Client: The target is an HPr family phosphocarrier protein from Oscillospiraceae.

Target sequence: MTHVKVFFKSANDIKLFIHKLSGYDAAATIGDPENRVNAKSIIGIFSQDLSKPLTLNIDCDHCPEVLDDISEFIVKEDDR

Starting nanobody, numbered sequentially along the chain: QVQLQESGGGLVQAGGSLRLSCAASRSISSFSGMNWYRQPPGMQRELVATIFILGSTNYADSVKGRFTISRDRARNTVYLQMNSLKPEDTGVYYCNAEEVSFTTLDSPDYWGQGTQVTVSS

The two are predicted to dock like this:
Amino acid sequence: MTHVKVFFKSANDIKLFIHKLSGYDAAATIGDPENRVNAKSIIGIFSQDLSKPLTLNIDCDHCPEVLDDISEFIVKEDDR
Amino acid sequence: QVQLQESGGGLVQAGGSLRLSCAASRSISSFSGMNWYRQPPGMQRELVATIFILGSTNYADSVKGRFTISRDRARNTVYLQMNSLKPEDTGVYYCNAEEVSFTTLDSPDYWGQGTQVTVSS
């Protein structure tokens, strides 16, 4: 299971993210533990609090191609 | 087709405020997002603020805390309240609407003609 934080600036980001993610068989969920939804569901993602980074969970142990493909949406933890 | 008409731009002194409006010819509840972009003189257009279909908002770091995007569904209008304006906020401000698509990927988006904002020092 792979966990990253993602952030969407606009609705176009979400559309592109889903397009890229849907090209892979791995299941994925997005959101806080109490409100996780299918990360490949456009309605599901729009139901989230999009003003902040969201936790993405991908059902893969080694998926560098997936992470590279969605890298523009991945935020790095700001621990300065 | 969807038409977007911006208004409210103008000349304002640094520290001042402006409120931009973007009137849509169709219900704004049908868009997946509505955005404000700006193009500073001689620079590329940049995203300033976003309001998503269910009400979440995002802002560029350079405007966070100073600008507020909002909407009035009854008037089919999206607003950008710009406070504490700086000369670097000068540019043409564009309204943009992103259409919901159940096929997800090739939705058209729509652009207004832009409104000039000039912030003098």

Consultant: All structures here are models, and every statement about binding is a prediction drawn from a computed interface, not a measurement.

Client: The first step is T50L in the binder's CDR2. T50 lies against target K9 and S10 and hydrogen-bonds to the K9 backbone. Is the variant worth synthesizing for tighter binding?

Consultant: No, it is predicted to bind far worse, so the starting design remains our reference, the best so far. The variant has no reliable placement on the target. Leucine lacks threonine's hydroxyl and is larger, so it probably loses the hydrogen bond and crowds the site.

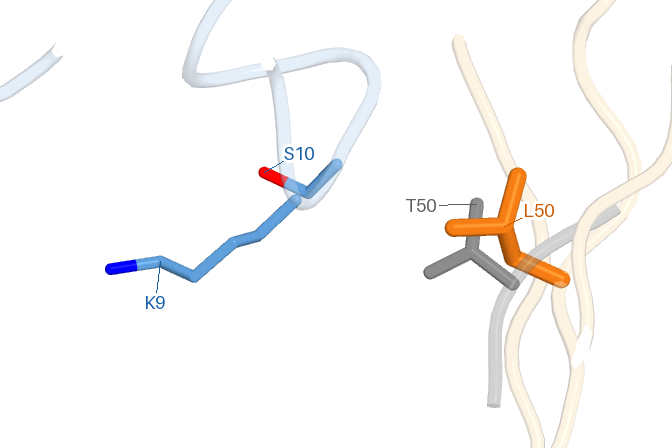
Binder substitution T50L beside target K9 and S10, with the old side chain gray, the new one orange and target residues blue. Throughout, dashed lines are the polar contacts of just the one model drawn; the description keeps to bonds found in a majority of the models.

Client: Next are T57Q and N58E, also in CDR2. T57 grazes target S51, while N58 rests on target F7 and hydrogen-bonds to the backbone of F8 and L50. Your verdict?

Consultant: Strongly detrimental in the prediction, with no dependable binding geometry. Glutamate may be a poor neighbor for an aromatic ring and backbone carbonyls, but I cannot separate its effect from that of T57Q.

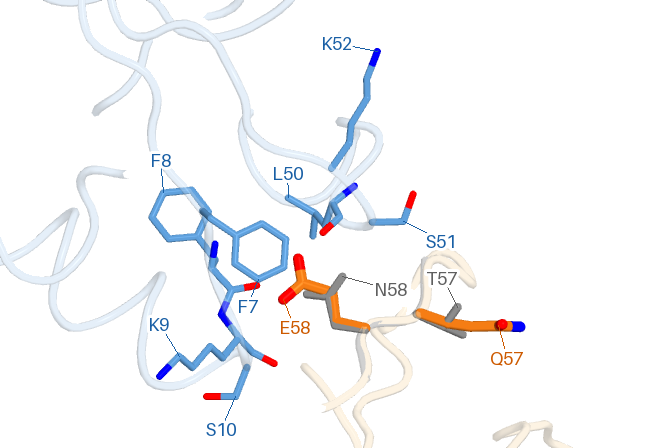
N58E and T57Q laid onto the reference pose, near target F7, F8, L50 and S51.

Client: Now S32G in CDR1 with F52G in CDR2. S32 touches target F46, and F52 nestles among target S10, A11, I14, F46 and L50. Better, worse or tie?

Consultant: Worse by a wide predicted margin, and the model finds no convincing complex. Removing an aromatic ring from that largely hydrophobic patch seems the likelier cause, though either glycine could also loosen its loop.

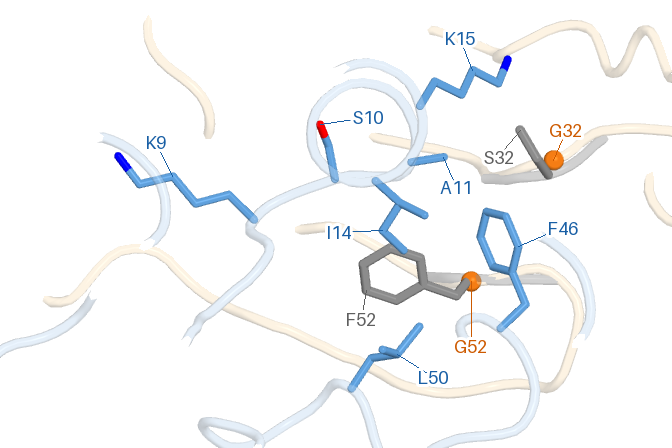
F52G and S32G laid onto the reference pose, with target A11, I14, F46 and L50.

Client: The binder's L54, in CDR2, leans on target S47. Is it true that L54I would leave binding unaffected?

Consultant: No, predicted binding drops sharply, and the placement becomes uncertain. Isoleucine is the same size but branches closer to the backbone, which this part of the loop may not accommodate. The contacts alone do not explain so large a loss.

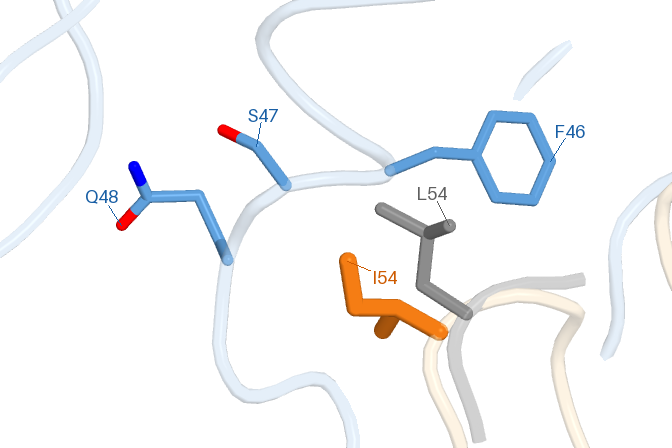
L54I beside target F46, S47 and Q48.

Client: Take S32A with N58V. Again, S32 meets target F46, and N58 meets F7 and bonds to the backbone of F8 and L50. Is this one worth making?

Consultant: Yes, likely worth it: predicted binding is far better, and the pair becomes the reference. A32 keeps the contact with target F46, and V58 keeps F7 while giving up the hydrogen bonds. Compact nonpolar groups may suit these aromatic rings better than polar ones, though neither substitution can take the credit alone.

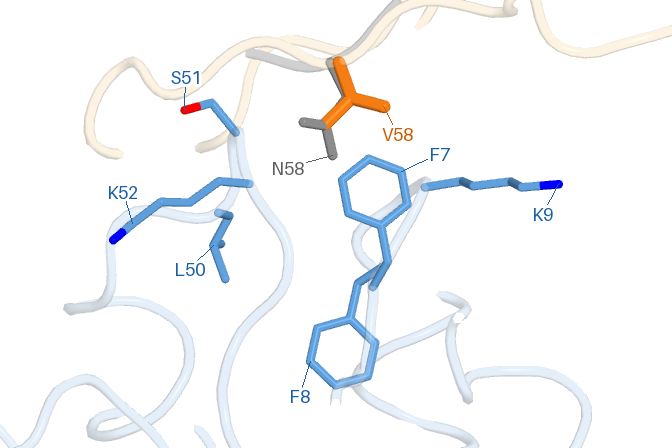
N58V with target F7, F8 and L50.

Client: What is the verdict on V58N with T104S? V58 sits against target F7, and T104, in CDR3, just brushes target K15.

Consultant: Detrimental, with a large predicted loss. N58 recovers its bonds to the target's F8 and L50 backbone, and S104 has no lasting contact. Together with the previous step, this suggests valine suits position 58 better, perhaps because burying an amide costs more than those bonds repay. T104S could contribute too.

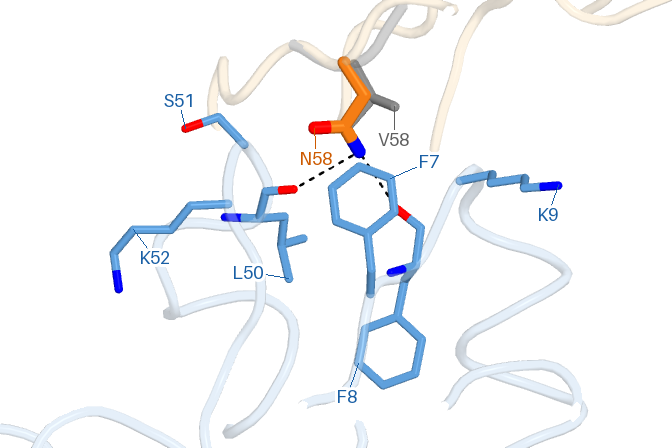
V58N with target F7, F8 and L50.

Client: Then G33R in CDR1 and L105F in CDR3. G33 lightly touches target A11, and L105 lies along target K15, L16 and H19. How do you tag it: better, worse or tie?

Consultant: Worse, and heavily so in the model, which cannot place the binder with confidence. Both substitutions add bulk. Arginine may find no room where glycine approaches the target's helix, but the phenylalanine could also be responsible.

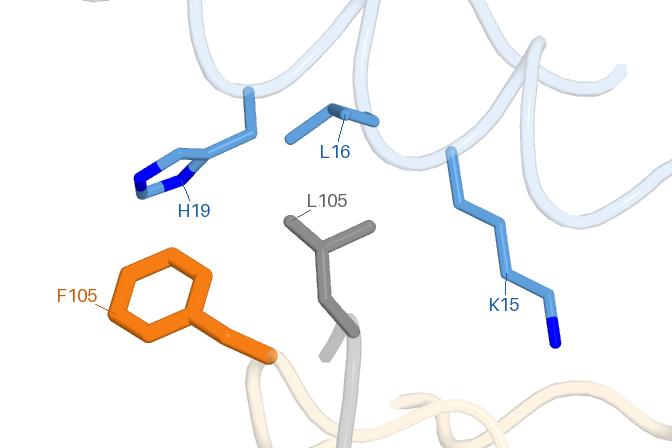
L105F laid onto the reference pose, with target K15, L16 and H19.

Client: V100, in the binder's CDR3, has no consistent target contact. Would V100I leave binding unaffected?

Consultant: Yes, essentially unaffected in the prediction, so the reference keeps valine. Isoleucine just reaches target K15 and I42, apparently too lightly to matter.

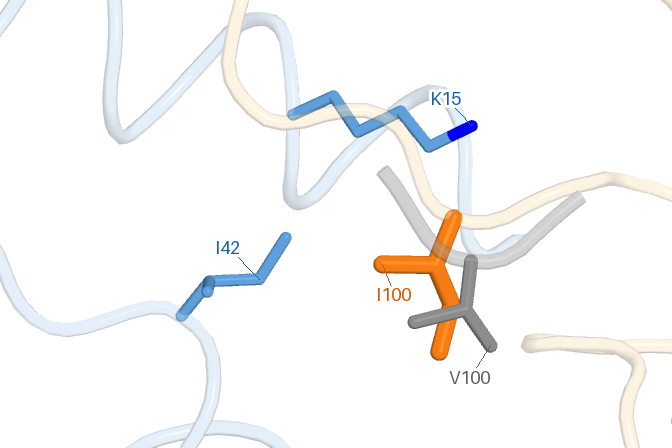
V100I near target K15 and I42.

Client: Next come E98Y and L105E in CDR3. E98 rests against target A11 and N12, hydrogen-bonding to their backbone and to the N12 side chain. L105 contacts target K15, L16 and H19. Should I synthesize it?

Consultant: No, it is expected to bind far worse. Y98 touches target A11 and K15 without those hydrogen bonds, and E105 makes no stable contact. Binder L54 gains contact with target S47, but binder E99 loses its backbone bond to K15 and binder F102 leaves I42. A carboxylate suits exposed backbone NH groups at the start of a helix, so losing E98 is a plausible cause, although this pair cannot establish that.

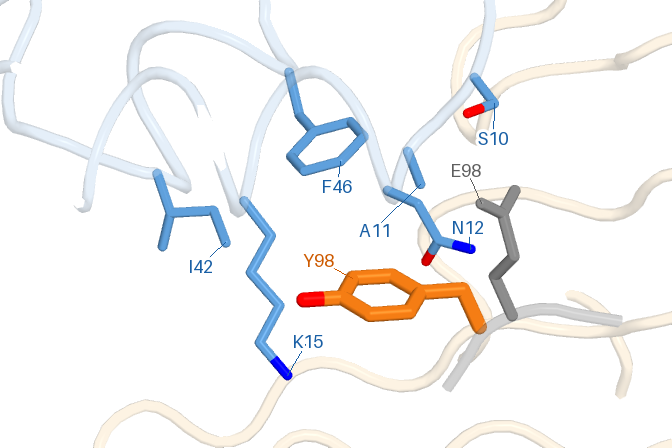
E98Y with target A11, N12 and K15.

Client: S56, in CDR2, touches target L50 and hydrogen-bonds to its backbone. Verdict on S56A?

Consultant: Neutral, as predicted, and serine stays. Alanine loses the bond but lies against target L50 and S51. Either the bond is worth little or the added contact offsets it.

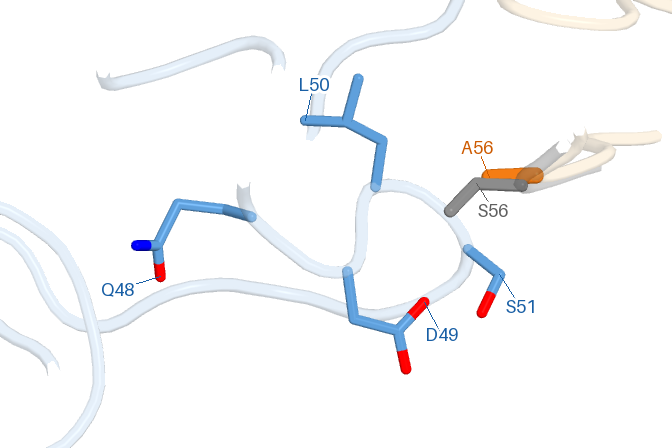
S56A beside target L50 and S51.

Client: Consider V58L with L105I. V58 contacts target F7, and L105 contacts target K15, L16 and H19. Better, worse or tie?

Consultant: Worse, by a large computed margin, with no trustworthy pose. Both substitutions stay hydrophobic, so shape is the likely problem. Leucine may reach too far beside target F7, or isoleucine's branching may disturb CDR3.

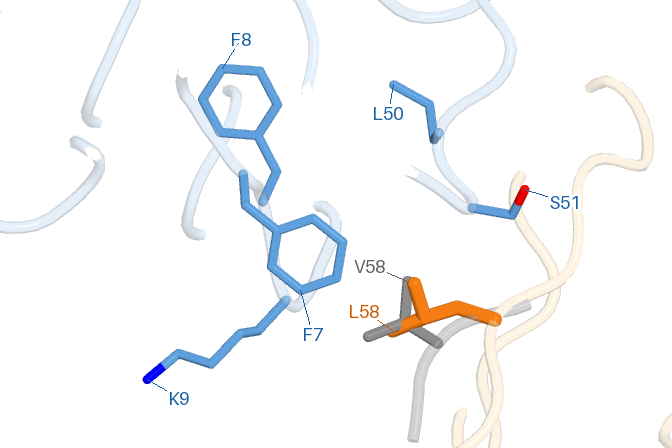
V58L with target F7, F8 and L50.

Client: The binder's S30, in CDR1, makes no regular contact with the target. Is it true that S30D makes no difference?

Consultant: Yes, predicted binding is about the same, and the reference stands. Aspartate also stays clear of the target, which probably explains why the charge is tolerated. Binder E98 picks up contact and a hydrogen bond with target S10, to no evident benefit.

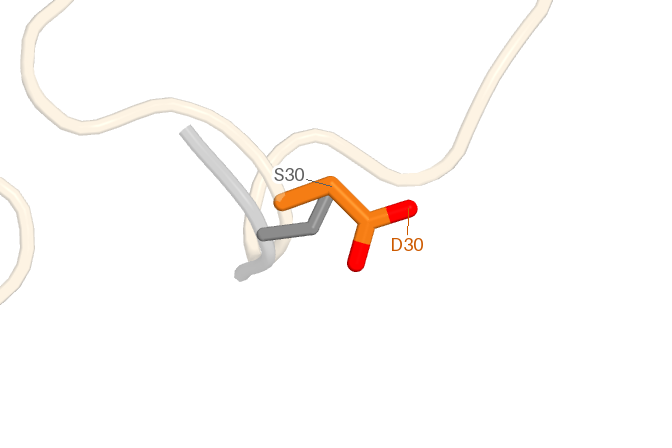
S30D, with no target residue close enough to be drawn.

Client: Now L54N. In the current reference, L54 only skims target F46 and S47. Is that worth synthesizing?

Consultant: Yes, it is predicted to bind better and becomes the reference. N54 hydrogen-bonds to the backbone of target F46 and Q48, and binder E98 gains contact and a hydrogen bond with target S10. The target's backbone here seems to offer polar partners that an amide can use and neither leucine nor isoleucine can. The E98 gain also appears with the neutral S30D, so the N54 bonds are the likelier explanation.

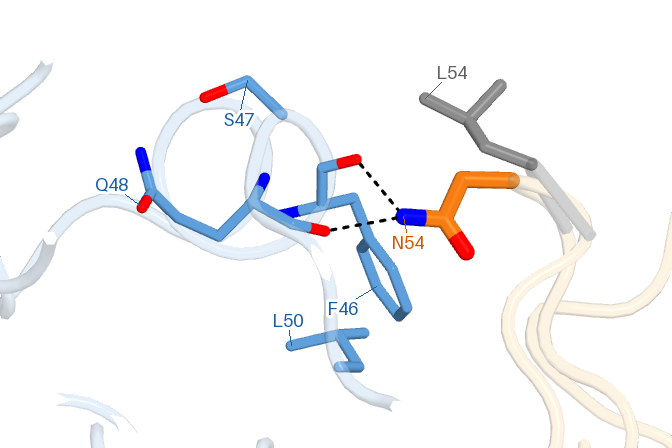
L54N with target F46, S47 and Q48.

Client: What about L105E alone? L105 now touches target K15 and H19. Verdict?

Consultant: Neutral in the model, so leucine stays. E105 forms no persistent contact, even with target K15 nearby, and binder E98 loses some contact with target S10. The leucine's contacts therefore seem dispensable. That points to E98Y as the main problem in the earlier pair, though the reference has since changed.

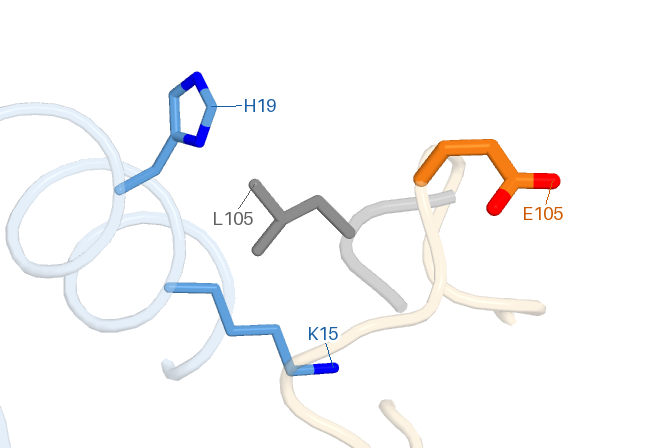
L105E near target K15 and H19.

Client: F102, in CDR3, rests on target I42. Is F102W better, worse or a tie?

Consultant: A predicted tie, and it is not carried forward. Tryptophan spreads over target K15, I42 and F46, while binder L105 loses contact with K15. The larger ring may simply trade one contact for another.

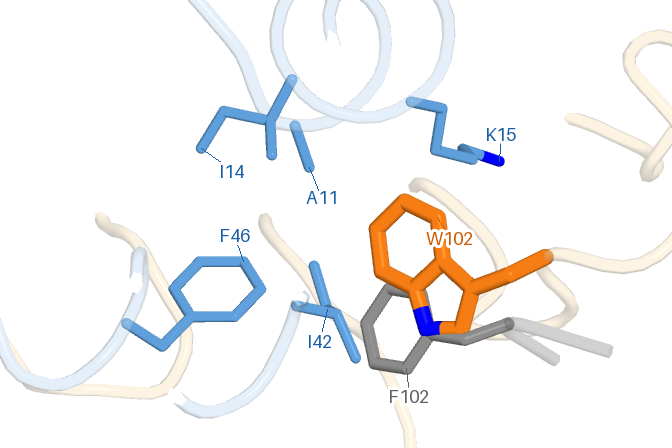
F102W with target K15, I42 and F46.

Client: S107, also in CDR3, has a glancing contact with target K15. Would binding be unaffected by S107A?

Consultant: Yes, essentially, according to the model, so we keep serine. Alanine grazes target K15 in much the same way, suggesting that the hydroxyl contributes little in this reference.

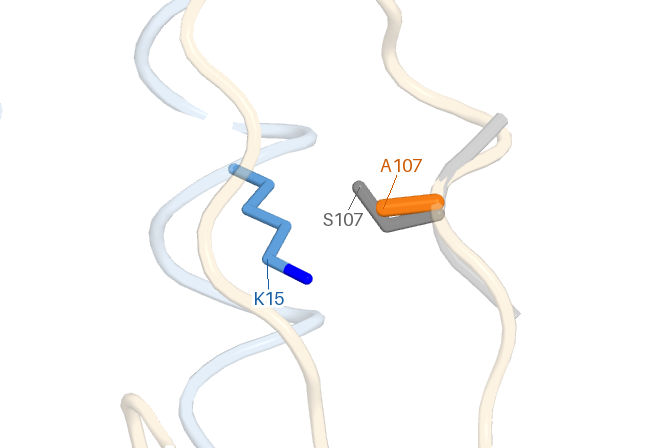
S107A beside target K15.

Client: Next is P108S in CDR3, where the proline has no sustained target contact. Is it worth making?

Consultant: Yes, likely so: predicted binding improves, and this becomes the reference. S108 stays off the target too, but binder S107 now lies against target K15 and hydrogen-bonds to it, and binder L105 reaches target I42. Binder E98 loses its bonds to target S10 and the N12 side chain, along with its close fit against N12. Removing proline's backbone constraint probably lets CDR3 settle differently.

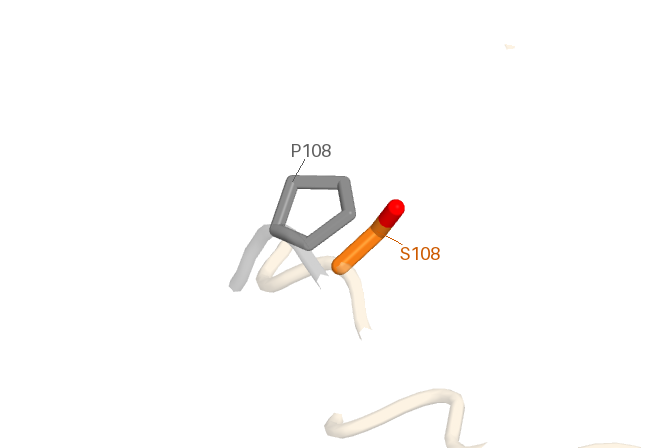
P108S, with no target residue near enough to be drawn.

Client: The binder's A32 sits against target F46. What is your verdict on A32R?

Consultant: Detrimental, with a steep predicted drop and no credible placement, so alanine stays. A long, charged side chain probably cannot fit where serine and alanine do, beside a hydrophobic ring.

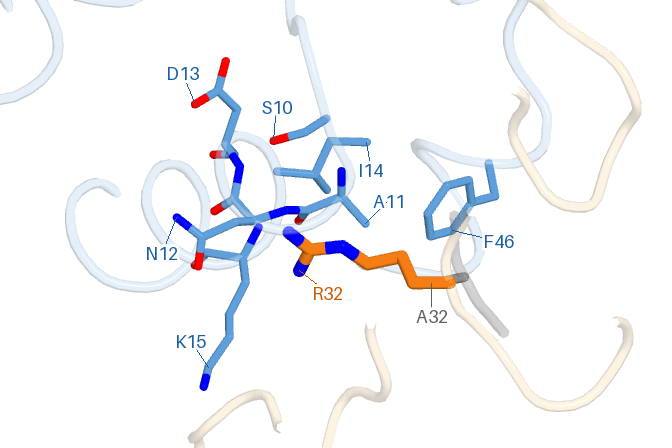
A32R laid onto the reference pose, with target A11, I14, K15 and F46.

Client: Which design comes out best overall?

Consultant: The one carrying S32A, L54N, N58V and P108S. It has a confidently modeled interface and is predicted to bind far better than the start.

Final sequence: QVQLQESGGGLVQAGGSLRLSCAASRSISSFAGMNWYRQPPGMQRELVATIFINGSTVYADSVKGRFTISRDRARNTVYLQMNSLKPEDTGVYYCNAEEVSFTTLDSSDYWGQGTQVTVSS

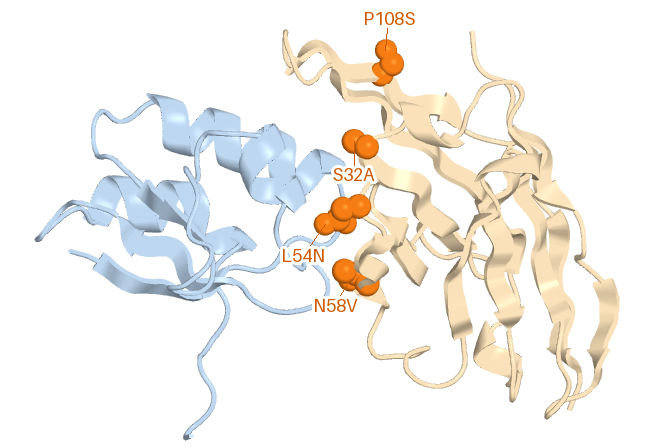
The whole final complex, with the target pale blue, the binder pale orange and side chains that differ from the start as orange spheres.

Client: So what does this target want from a binder?

Consultant: The predictions favor nonpolar cover for the surface around target F46. Binder F52 supplies an aromatic ring against I14, F46 and L50, supported by I53 and a small residue at 32. Binder F102 covers target I42, I43 and F46, with no gain from tryptophan. Beside target F7, compact valine appears best among the residues tried at 58, although it is always changed alongside another position.

They also favor well-placed hydrogen bonds to the target's backbone: binder T50 to K9, N54 to F46 and Q48, and E98 to A11 and N12. Not every such bond pays, since S56 can become alanine and the bonds of N58 are dispensable. In CDR3, serine is favored over proline at 108, apparently by letting its neighbors meet target K15 and I42.

The models argue against leucine at binder position 50, isoleucine at 54 and arginine at 32. On the less direct evidence of paired substitutions, also avoid stripping F52, replacing E98 with tyrosine, or adding bulk at 33 or 58. The single substitutions tried at 30, 100, 105 and 107 leave predicted binding about where it is.